Editing an antibody Fv against Sphingomonas ExbD

The target, biopolymer transporter ExbD from Sphingomonas (residues unprefixed): MKKTLLTSAALGLMAGPVAAAEAPLMIGVTMTGEAAAQVAIDGDQFVLPDEQERMSAALQALPDKSRPVTIAVLGKVAAPYRVIGGILYLTQSAGFTQITVLNEPPAG

The starting Fv (H: heavy, L: light, each chain numbered sequentially): VH: QVQLVQSGAEVKKPGASVKVSCKAFGYTFTDYFIHWVRQAPGQGLEWVGWILPALGLTNYAQKFQGRVTMTRDTSISTAYMELSRLRSDDTAVYYCARSTYDDPRLDIWGQGTMVTVSS VL: DIQMTQSPSSVSASVGDRVTIACRASESVYDDLNWYQQRPGKAPQLLIYAASSRPSGVPSRFSGSGSGTDFTLTINSLQPEDFATYYCQQAYTMPSTFGGGTKLEIK

Predicted structure:
Amino acid sequence: MKKTLLTSAALGLMAGPVAAAEAPLMIGVTMTGEAAAQVAIDGDQFVLPDEQERMSAALQALPDKSRPVTIAVLGKVAAPYRVIGGILYLTQSAGFTQITVLNEPPAG
Amino acid sequence: QVQLVQSGAEVKKPGASVKVSCKAFGYTFTDYFIHWVRQAPGQGLEWVGWILPALGLTNYAQKFQGRVTMTRDTSISTAYMELSRLRSDDTAVYYCARSTYDDPRLDIWGQGTMVTVSS
Amino acid sequence: DIQMTQSPSSVSASVGDRVTIACRASESVYDDLNWYQQRPGKAPQLLIYAASSRPSGVPSRFSGSGSGTDFTLTINSLQPEDFATYYCQQAYTMPSTFGGGTKLEIK
């Protein structure tokens, strides 16, 4: 990030503290069963589907909804549609607007 | 009543682009995924990709990566699929269909849009 | 991507017959398997979801079974309006994929 900003000097990114790229909020997803997952958000752990309401509340309580969010499936396994779709829904419902999903499905 | 209404048939030459629209009625557009599925004449169904209208987030089948762009306008509850560098084997009926976020069953389908690519 | 294989590709049957259509996934999709009916000239319609669940309005003569990699759609007491093509779809992972279809012709 810092080196990219320096090599892009023609972009005029010398405005003080806002010149650095903001690190995304990381939502880590580890599958624990067919449609069950452990979700890590900023050091907190949630077990889905059982703790969906607690996870939703935690997401709603986070400040700065313009912060980039990355939802990443850990362990390089494909996550089920219902798990990733559910996490996407909870995250966008909490007000986040810049969401990226990293999901590596199995070879077809 | 819940429905998806698509734009009319298109005739294109090879190398052109086409943009098909899909307008949603009777439900909250941003609560559902919109999928695009195509069907060549006499052939089966082929998934093209989806868009999540709430975010504009997309996922494309690898076959279409680099040629398809899915967009939406939430103010008019409308999804779009644009396919570029058209070839004759892109001739198909293009359907939009919705799914919930936690169940990817396609419960409501548009009527389909015939796209014909011919020289 | 998960490959879906349907068989047979076509079948002819009489009104009142029992017809079965098979769908096989290249890897487990658990119960996340849907079936669609497409009548000639029409868009597909959801017929079965979650391997065996019928949406409201789908006649009880349609039933789905199976889990994992092997799935079956059964039509008991075939009716004239059942002339259509039937598709399975795996709904477990993105991207979702369809079987090649089974055309059912009524004698």

Every structure and effect described here comes from computational prediction of the interface, not from measurement.

1. Q: H:H35 grazes Y81, L:Y30 rests against E34, and L:M94 lies against Y81. What follows from H to M at position H:35, Y to K at position L:30 and M to W at position L:94?
A: Predicted binding is much weaker, so the parent stays. The variant cannot be placed reliably on the target. Tryptophan may crowd Y81, or lysine may replace the tyrosine ring poorly, but the effects cannot be separated.

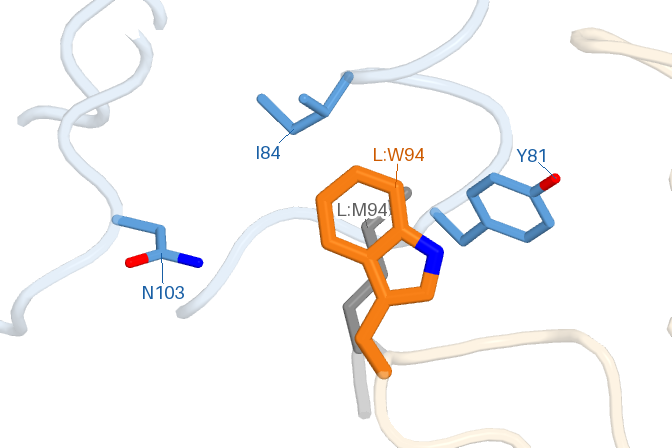
M to W at position L:94 near Y81, I84 and N103, with the old side chain gray, the new one orange and target residues blue. The close-ups each come from a single predicted structure, whose polar contacts are dashed; the text goes by what most predictions agree on, which may be fewer bonds.

2. Q: H:L55 contacts Q92 and I99, H:S99 has no lasting target contact, and L:Y30 meets E34. What about L to F at position H:55, S to L at position H:99 and Y to K at position L:30?
A: The modelled interface deteriorates sharply, and the edits are dropped. No dependable binding arrangement emerges. Both heavy-chain edits add bulk that may not fit. The lysine shared with step 1 is also suspect, though never tested alone.

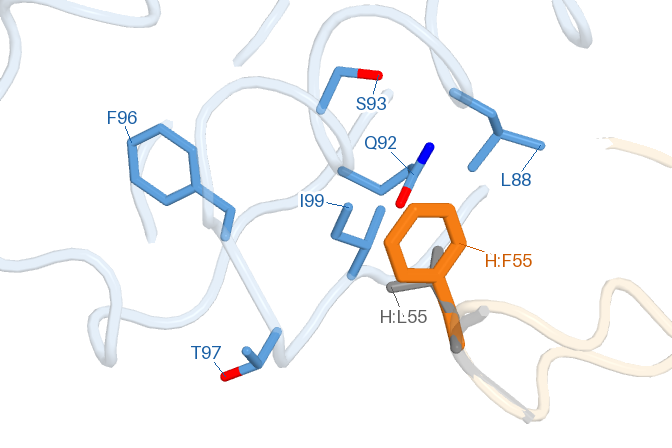
L to F at position H:55, overlaid on the parent's pose near L88, Q92, T97 and I99.

3. Q: H:D103 only brushes Y81 and R82. How does D to L at position H:103 fare?
A: Predicted binding is about the same, and the parent is retained. Leucine just reaches R82. Since losing the negative charge costs nothing evident, the aspartate is probably not an important partner for that arginine.

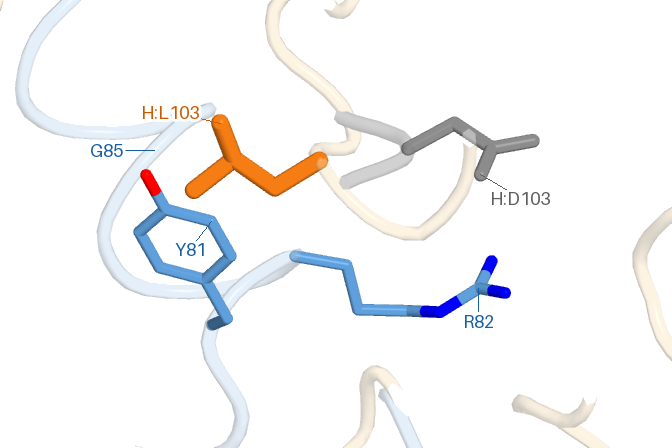
D to L at position H:103, with Y81, R82 and G85.

4. Q: H:F33 lightly contacts Y81, G85 and L88, H:S99 has no steady partner, and H:D103 skims Y81 and R82. What comes of F to M at position H:33, S to G at position H:99 and D to G at position H:103?
A: The modelled interface is about as good, and the parent stays. H:M33 makes no lasting contact, nor does H:G99, while H:G103 grazes Y81. H:Y101 leaves G86 and hydrogen-bonds to Q92, and H:D102 settles against R82. Gains and losses may cancel.

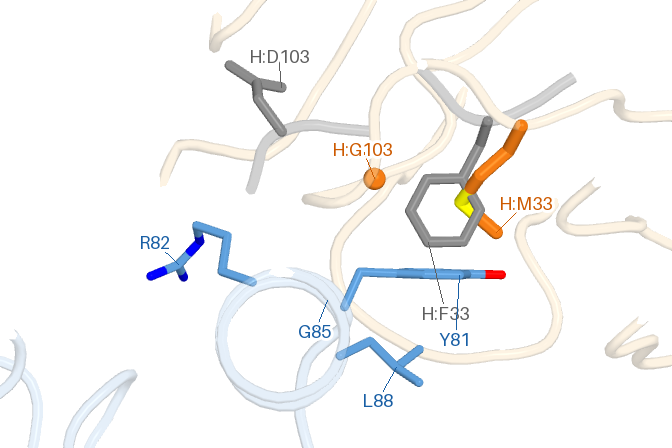
F to M at position H:33 and D to G at position H:103, with Y81, R82, G85 and L88.

5. Q: L:Y30 lies against E34. What does Y to F at position L:30 do?
A: It leaves predicted binding essentially unchanged and is not kept. Phenylalanine still meets E34, suggesting that the hydroxyl is dispensable. Elsewhere, H:Y101 loses contact with G86.

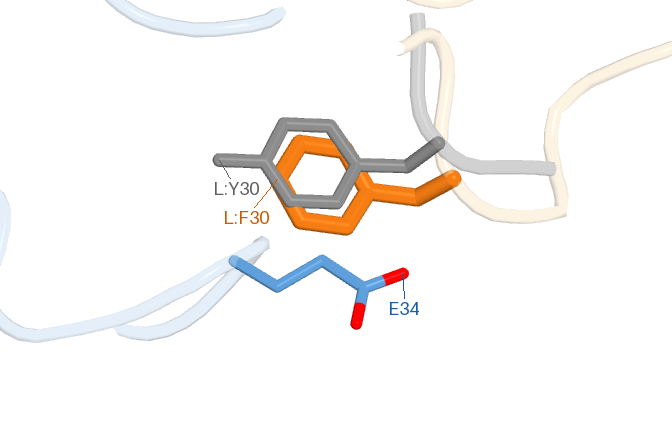
Y to F at position L:30, beside E34.

6. Q: L:E27 has no regular contact with the target. What is the effect of E to T at position L:27?
A: The variant is expected to bind much like the parent, which stays. Threonine finds no partner either, so this position probably lies outside the working interface.

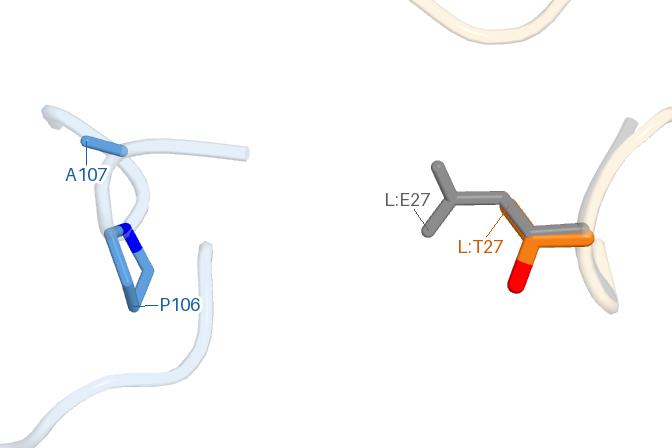
E to T at position L:27, with P106 and A107.

7. Q: H:T100, in CDR-H3, makes no sustained target contact. What happens with T to G at position H:100?
A: The edit is predicted to boost binding and enters the parent. Glycine makes no steady contact itself, but neighbouring H:Y101 trades G86 for L88. Removing the side chain may let the loop bring that ring onto a better hydrophobic surface.

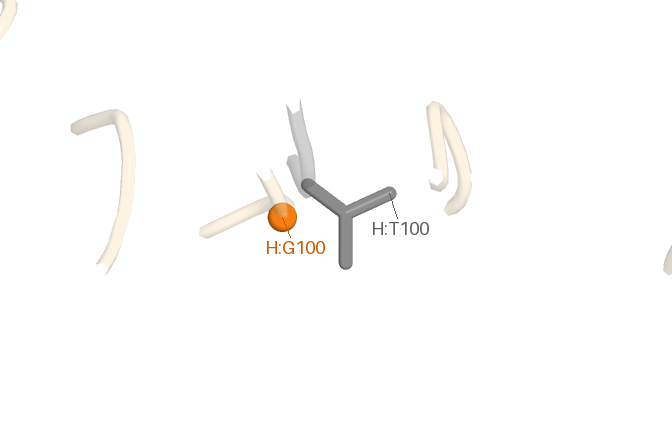
T to G at position H:100, with no target residue near enough to draw.

8. Q: H:G100 has no steady partner, H:Y101 covers G85, L88 and Y89 and hydrogen-bonds to Q92, and L:D32 forms a salt bridge with R82. What results from G to P at position H:100, Y to K at position H:101 and D to W at position L:32?
A: This is expected to be a far weaker binder and is discarded. Its placement is too uncertain to assign contacts. Proline restricts the backbone, lysine removes an aromatic face, and tryptophan cannot form the salt bridge; any could contribute.

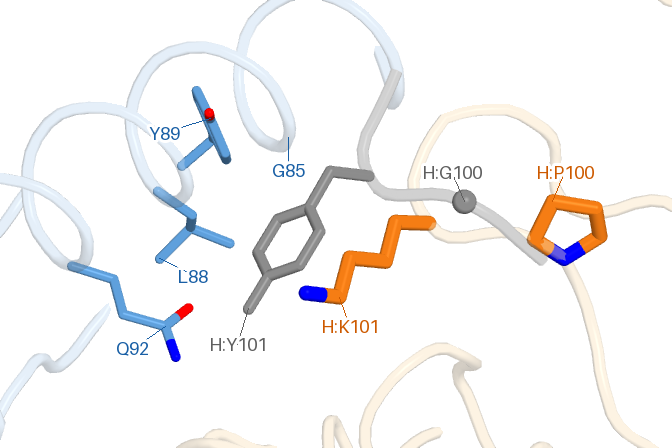
Y to K at position H:101 and G to P at position H:100, with G85, L88, Y89 and Q92.

9. Q: H:G100 still lacks a lasting target contact. How does G to I at position H:100 fare alone?
A: It is predicted to diminish binding greatly, so glycine remains. No reliable complex is obtained. With glycine ahead of threonine and isoleucine far behind, the loop seems to need little bulk or extra backbone freedom here.

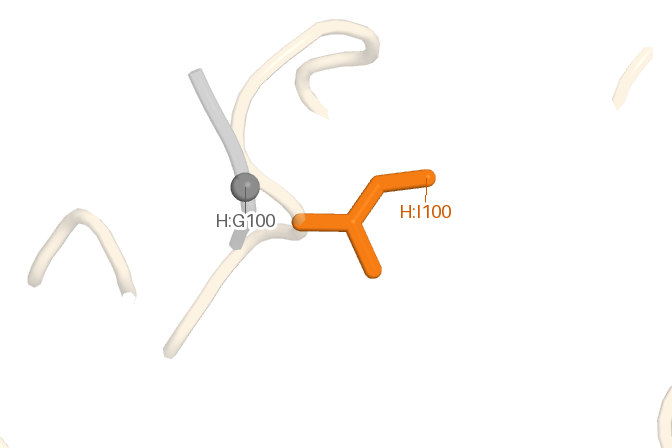
G to I at position H:100, with no target residue within drawing range.

10. Q: H:D102 makes a backbone hydrogen bond with R82. What does D to T at position H:102 bring?
A: The modelled interface improves, and threonine is carried forward. The backbone bond persists, while H:Y101 gains packing against Q92 and L:M94 against I84. The charge appears unnecessary, and a neutral residue may let the surrounding loops sit closer.

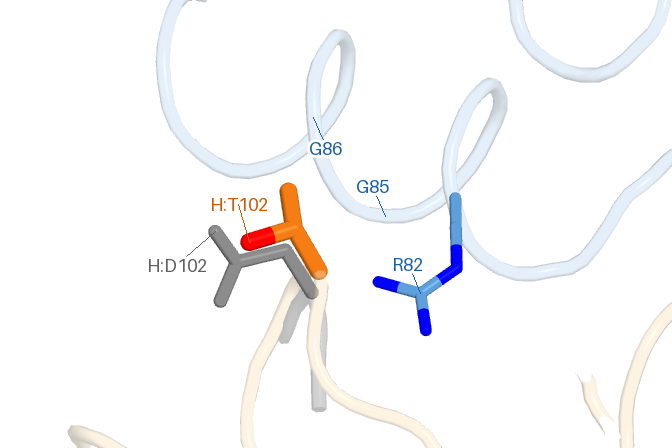
D to T at position H:102, with R82, G85 and G86.

11. Q: H:P104 nestles against Y81 and R82. What follows from P to R at position H:104?
A: Predicted binding is far weaker, and proline stays. Arginine keeps only the Y81 contact. H:Y101 gains a hydrogen bond to Q92, L:S96 gains a backbone one to Y81, and H:T102 meets G85. However, H:F33 loses its packing with Y81, H:L52 its packing with L88, and H:S99 its hydrogen bond to Y81. Proline probably shapes the loop, and a positive charge near R82 may add to the cost.

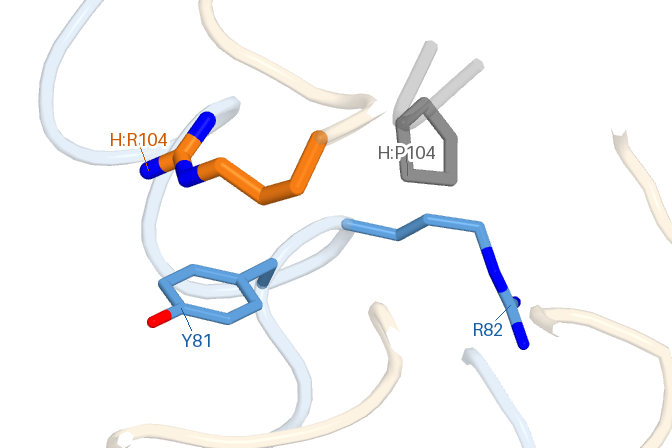
P to R at position H:104, with Y81 and R82.

12. Q: H:L52 contacts L88, H:Y101 spans G85, L88, Y89 and Q92, and L:T93 meets A78. What about L to I at position H:52, Y to F at position H:101 and T to V at position L:93?
A: Although the edits are conservative, the modelled interface deteriorates severely, and none is kept. H:I52 only skims L88 and Q92, H:F101 loses Q92, and L:V93 retains A78. A backbone hydrogen bond that H:G100 makes with Y81 in the parent disappears, as does the L:M94 contact with I84. Altered branching at H:52 or the missing hydroxyl may be responsible, but neither is isolated.

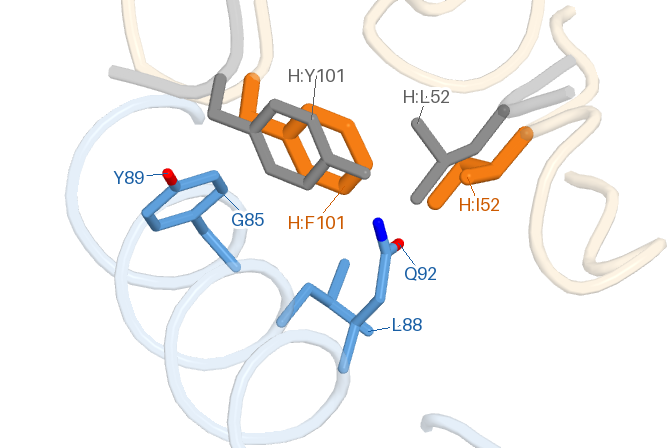
Y to F at position H:101 and L to I at position H:52, with G85, L88, Y89 and Q92.

13. Q: H:L55 touches Q92, T97 and I99, H:S99 hydrogen-bonds to Y81, and L:A91 grazes Y81. What comes of L to I at position H:55, S to A at position H:99 and A to G at position L:91?
A: The variant is expected to be a stronger binder and becomes the parent. H:I55 rests on I99, H:A99 and L:G91 lightly touch Y81, and L:M94 loses I84. These mostly reduced contacts do not explain the gain, though smaller side chains might ease the fit around Y81.

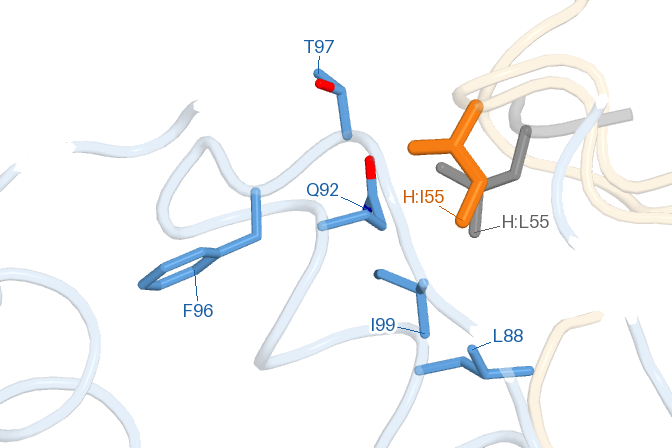
L to I at position H:55, with L88, Q92, F96, T97 and I99.

14. Q: H:Y101 lies across G85, L88, Y89 and Q92, L:D32 pairs with R82, and L:P95 has no steady partner. What happens with Y to W at position H:101, D to Q at position L:32 and P to F at position L:95?
A: Predicted binding holds about level, and the parent stays. H:W101 keeps all but G85, L:Q32 merely brushes R82, and L:F95 grazes N103. L:M94 regains I84, H:F33 loses packing with L88, and L:D31 approaches the like-charged E34. A larger ring seems tolerable, though gains elsewhere could mask a cost from it or from the lost salt bridge.

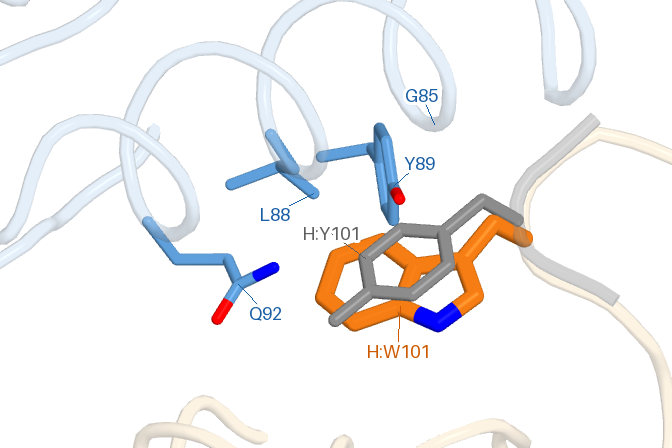
Y to W at position H:101, with G85, L88, Y89 and Q92.

15. Q: L:D32 forms its salt bridge with R82, while L:T93 and L:P95 have no persistent contacts in this parent. What results from D to E at position L:32, T to S at position L:93 and P to S at position L:95?
A: Predicted binding is stronger, and all three edits are adopted. L:E32 keeps the salt bridge, L:S93 skims Y81, and L:S95 has no steady partner. As in step 14, L:M94 regains I84, H:F33 loses L88, and L:D31 nears E34. Glutamate's longer reach or a more flexible CDR-L3 may help, but the credit belongs to the set.

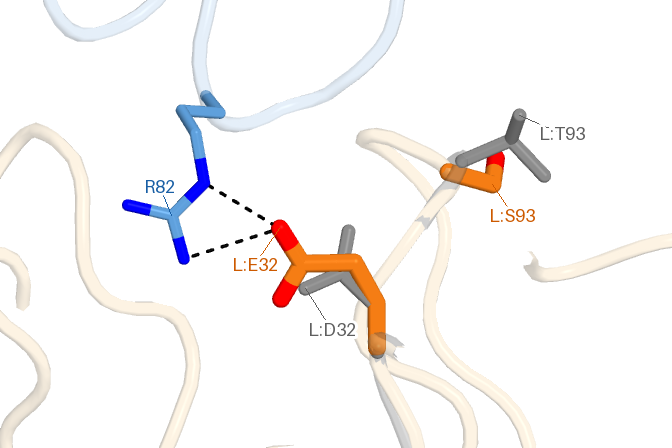
D to E at position L:32 and T to S at position L:93, with R82.

16. Q: H:H35 grazes Y81, H:A54 brushes Q92, and L:Y30 rests against E34. What follows from H to Y at position H:35, A to S at position H:54 and Y to N at position L:30?
A: The modelled interface is about equal to the parent's, so the edits are left out. H:Y35 meets Y81 more fully, H:S54 still just reaches Q92, and L:N30 keeps E34. Either these changes matter little or they offset one another.

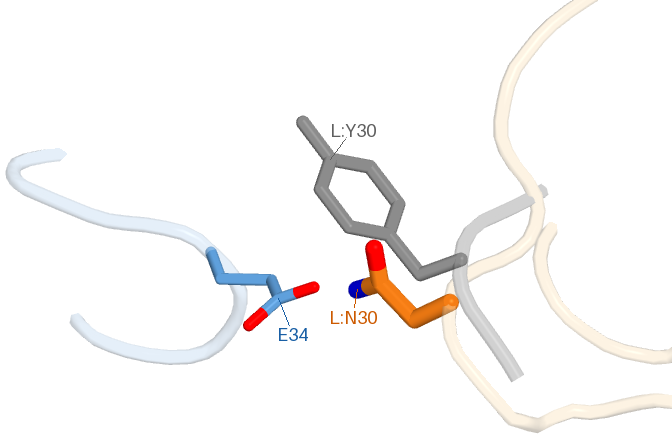
Y to N at position L:30, beside E34.

The best design is the one from step 15, which is expected to be a far stronger binder than the start and has a confidently modelled interface. It carries H:I55, H:A99, H:G100, H:T102, L:E32, L:G91, L:S93 and L:S95.

Its sequence: VH: QVQLVQSGAEVKKPGASVKVSCKAFGYTFTDYFIHWVRQAPGQGLEWVGWILPAIGLTNYAQKFQGRVTMTRDTSISTAYMELSRLRSDDTAVYYCARAGYTDPRLDIWGQGTMVTVSS VL: DIQMTQSPSSVSASVGDRVTIACRASESVYDELNWYQQRPGKAPQLLIYAASSRPSGVPSRFSGSGSGTDFTLTINSLQPEDFATYYCQQGYSMSSTFGGGTKLEIK

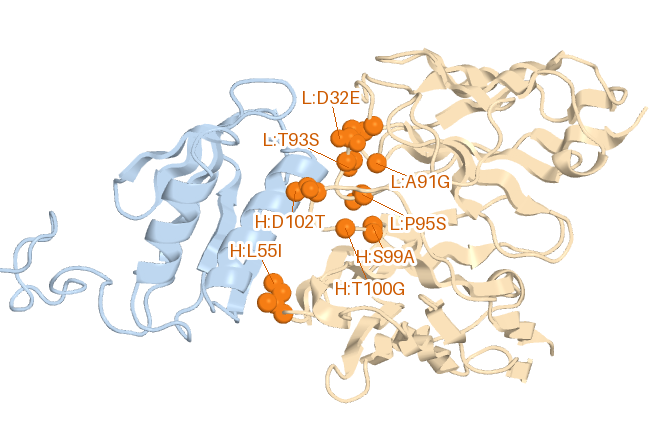
The final complex, with the target pale blue, the binder pale orange and side chains that differ from the start as orange spheres.

The predictions favor a binder that covers the target's helical face from Y81 to Q92 with aromatic and aliphatic side chains. H:Y101 spans G85, L88, Y89 and Q92, and tryptophan is tolerated there in one combination. H:L52 and H:L57 meet L88, while H:I55 reaches T97 and I99. H:F33, H:P104 and L:M94 surround Y81, with the methionine also touching I84.

Polar contacts complete the modelled fit. An acidic side chain at L:32 pairs with R82, and neutral H:T102 makes a backbone hydrogen bond to the same arginine. H:G100 and L:Y92 make backbone hydrogen bonds with Y81, and L:Y92 also lies against P80. The gains traceable to single edits come from glycine at H:100 and threonine at H:102, whereas L:27, H:103 and the hydroxyl of L:Y30 appear forgiving.

The predictions most clearly disfavor a bulky residue such as isoleucine at H:100 and arginine in place of H:P104. On evidence from combined edits only, they also caution against lysine at L:30, lysine or phenylalanine at H:101, isoleucine at H:52, and added bulk at H:55, H:99 or L:94, as well as tryptophan at L:32.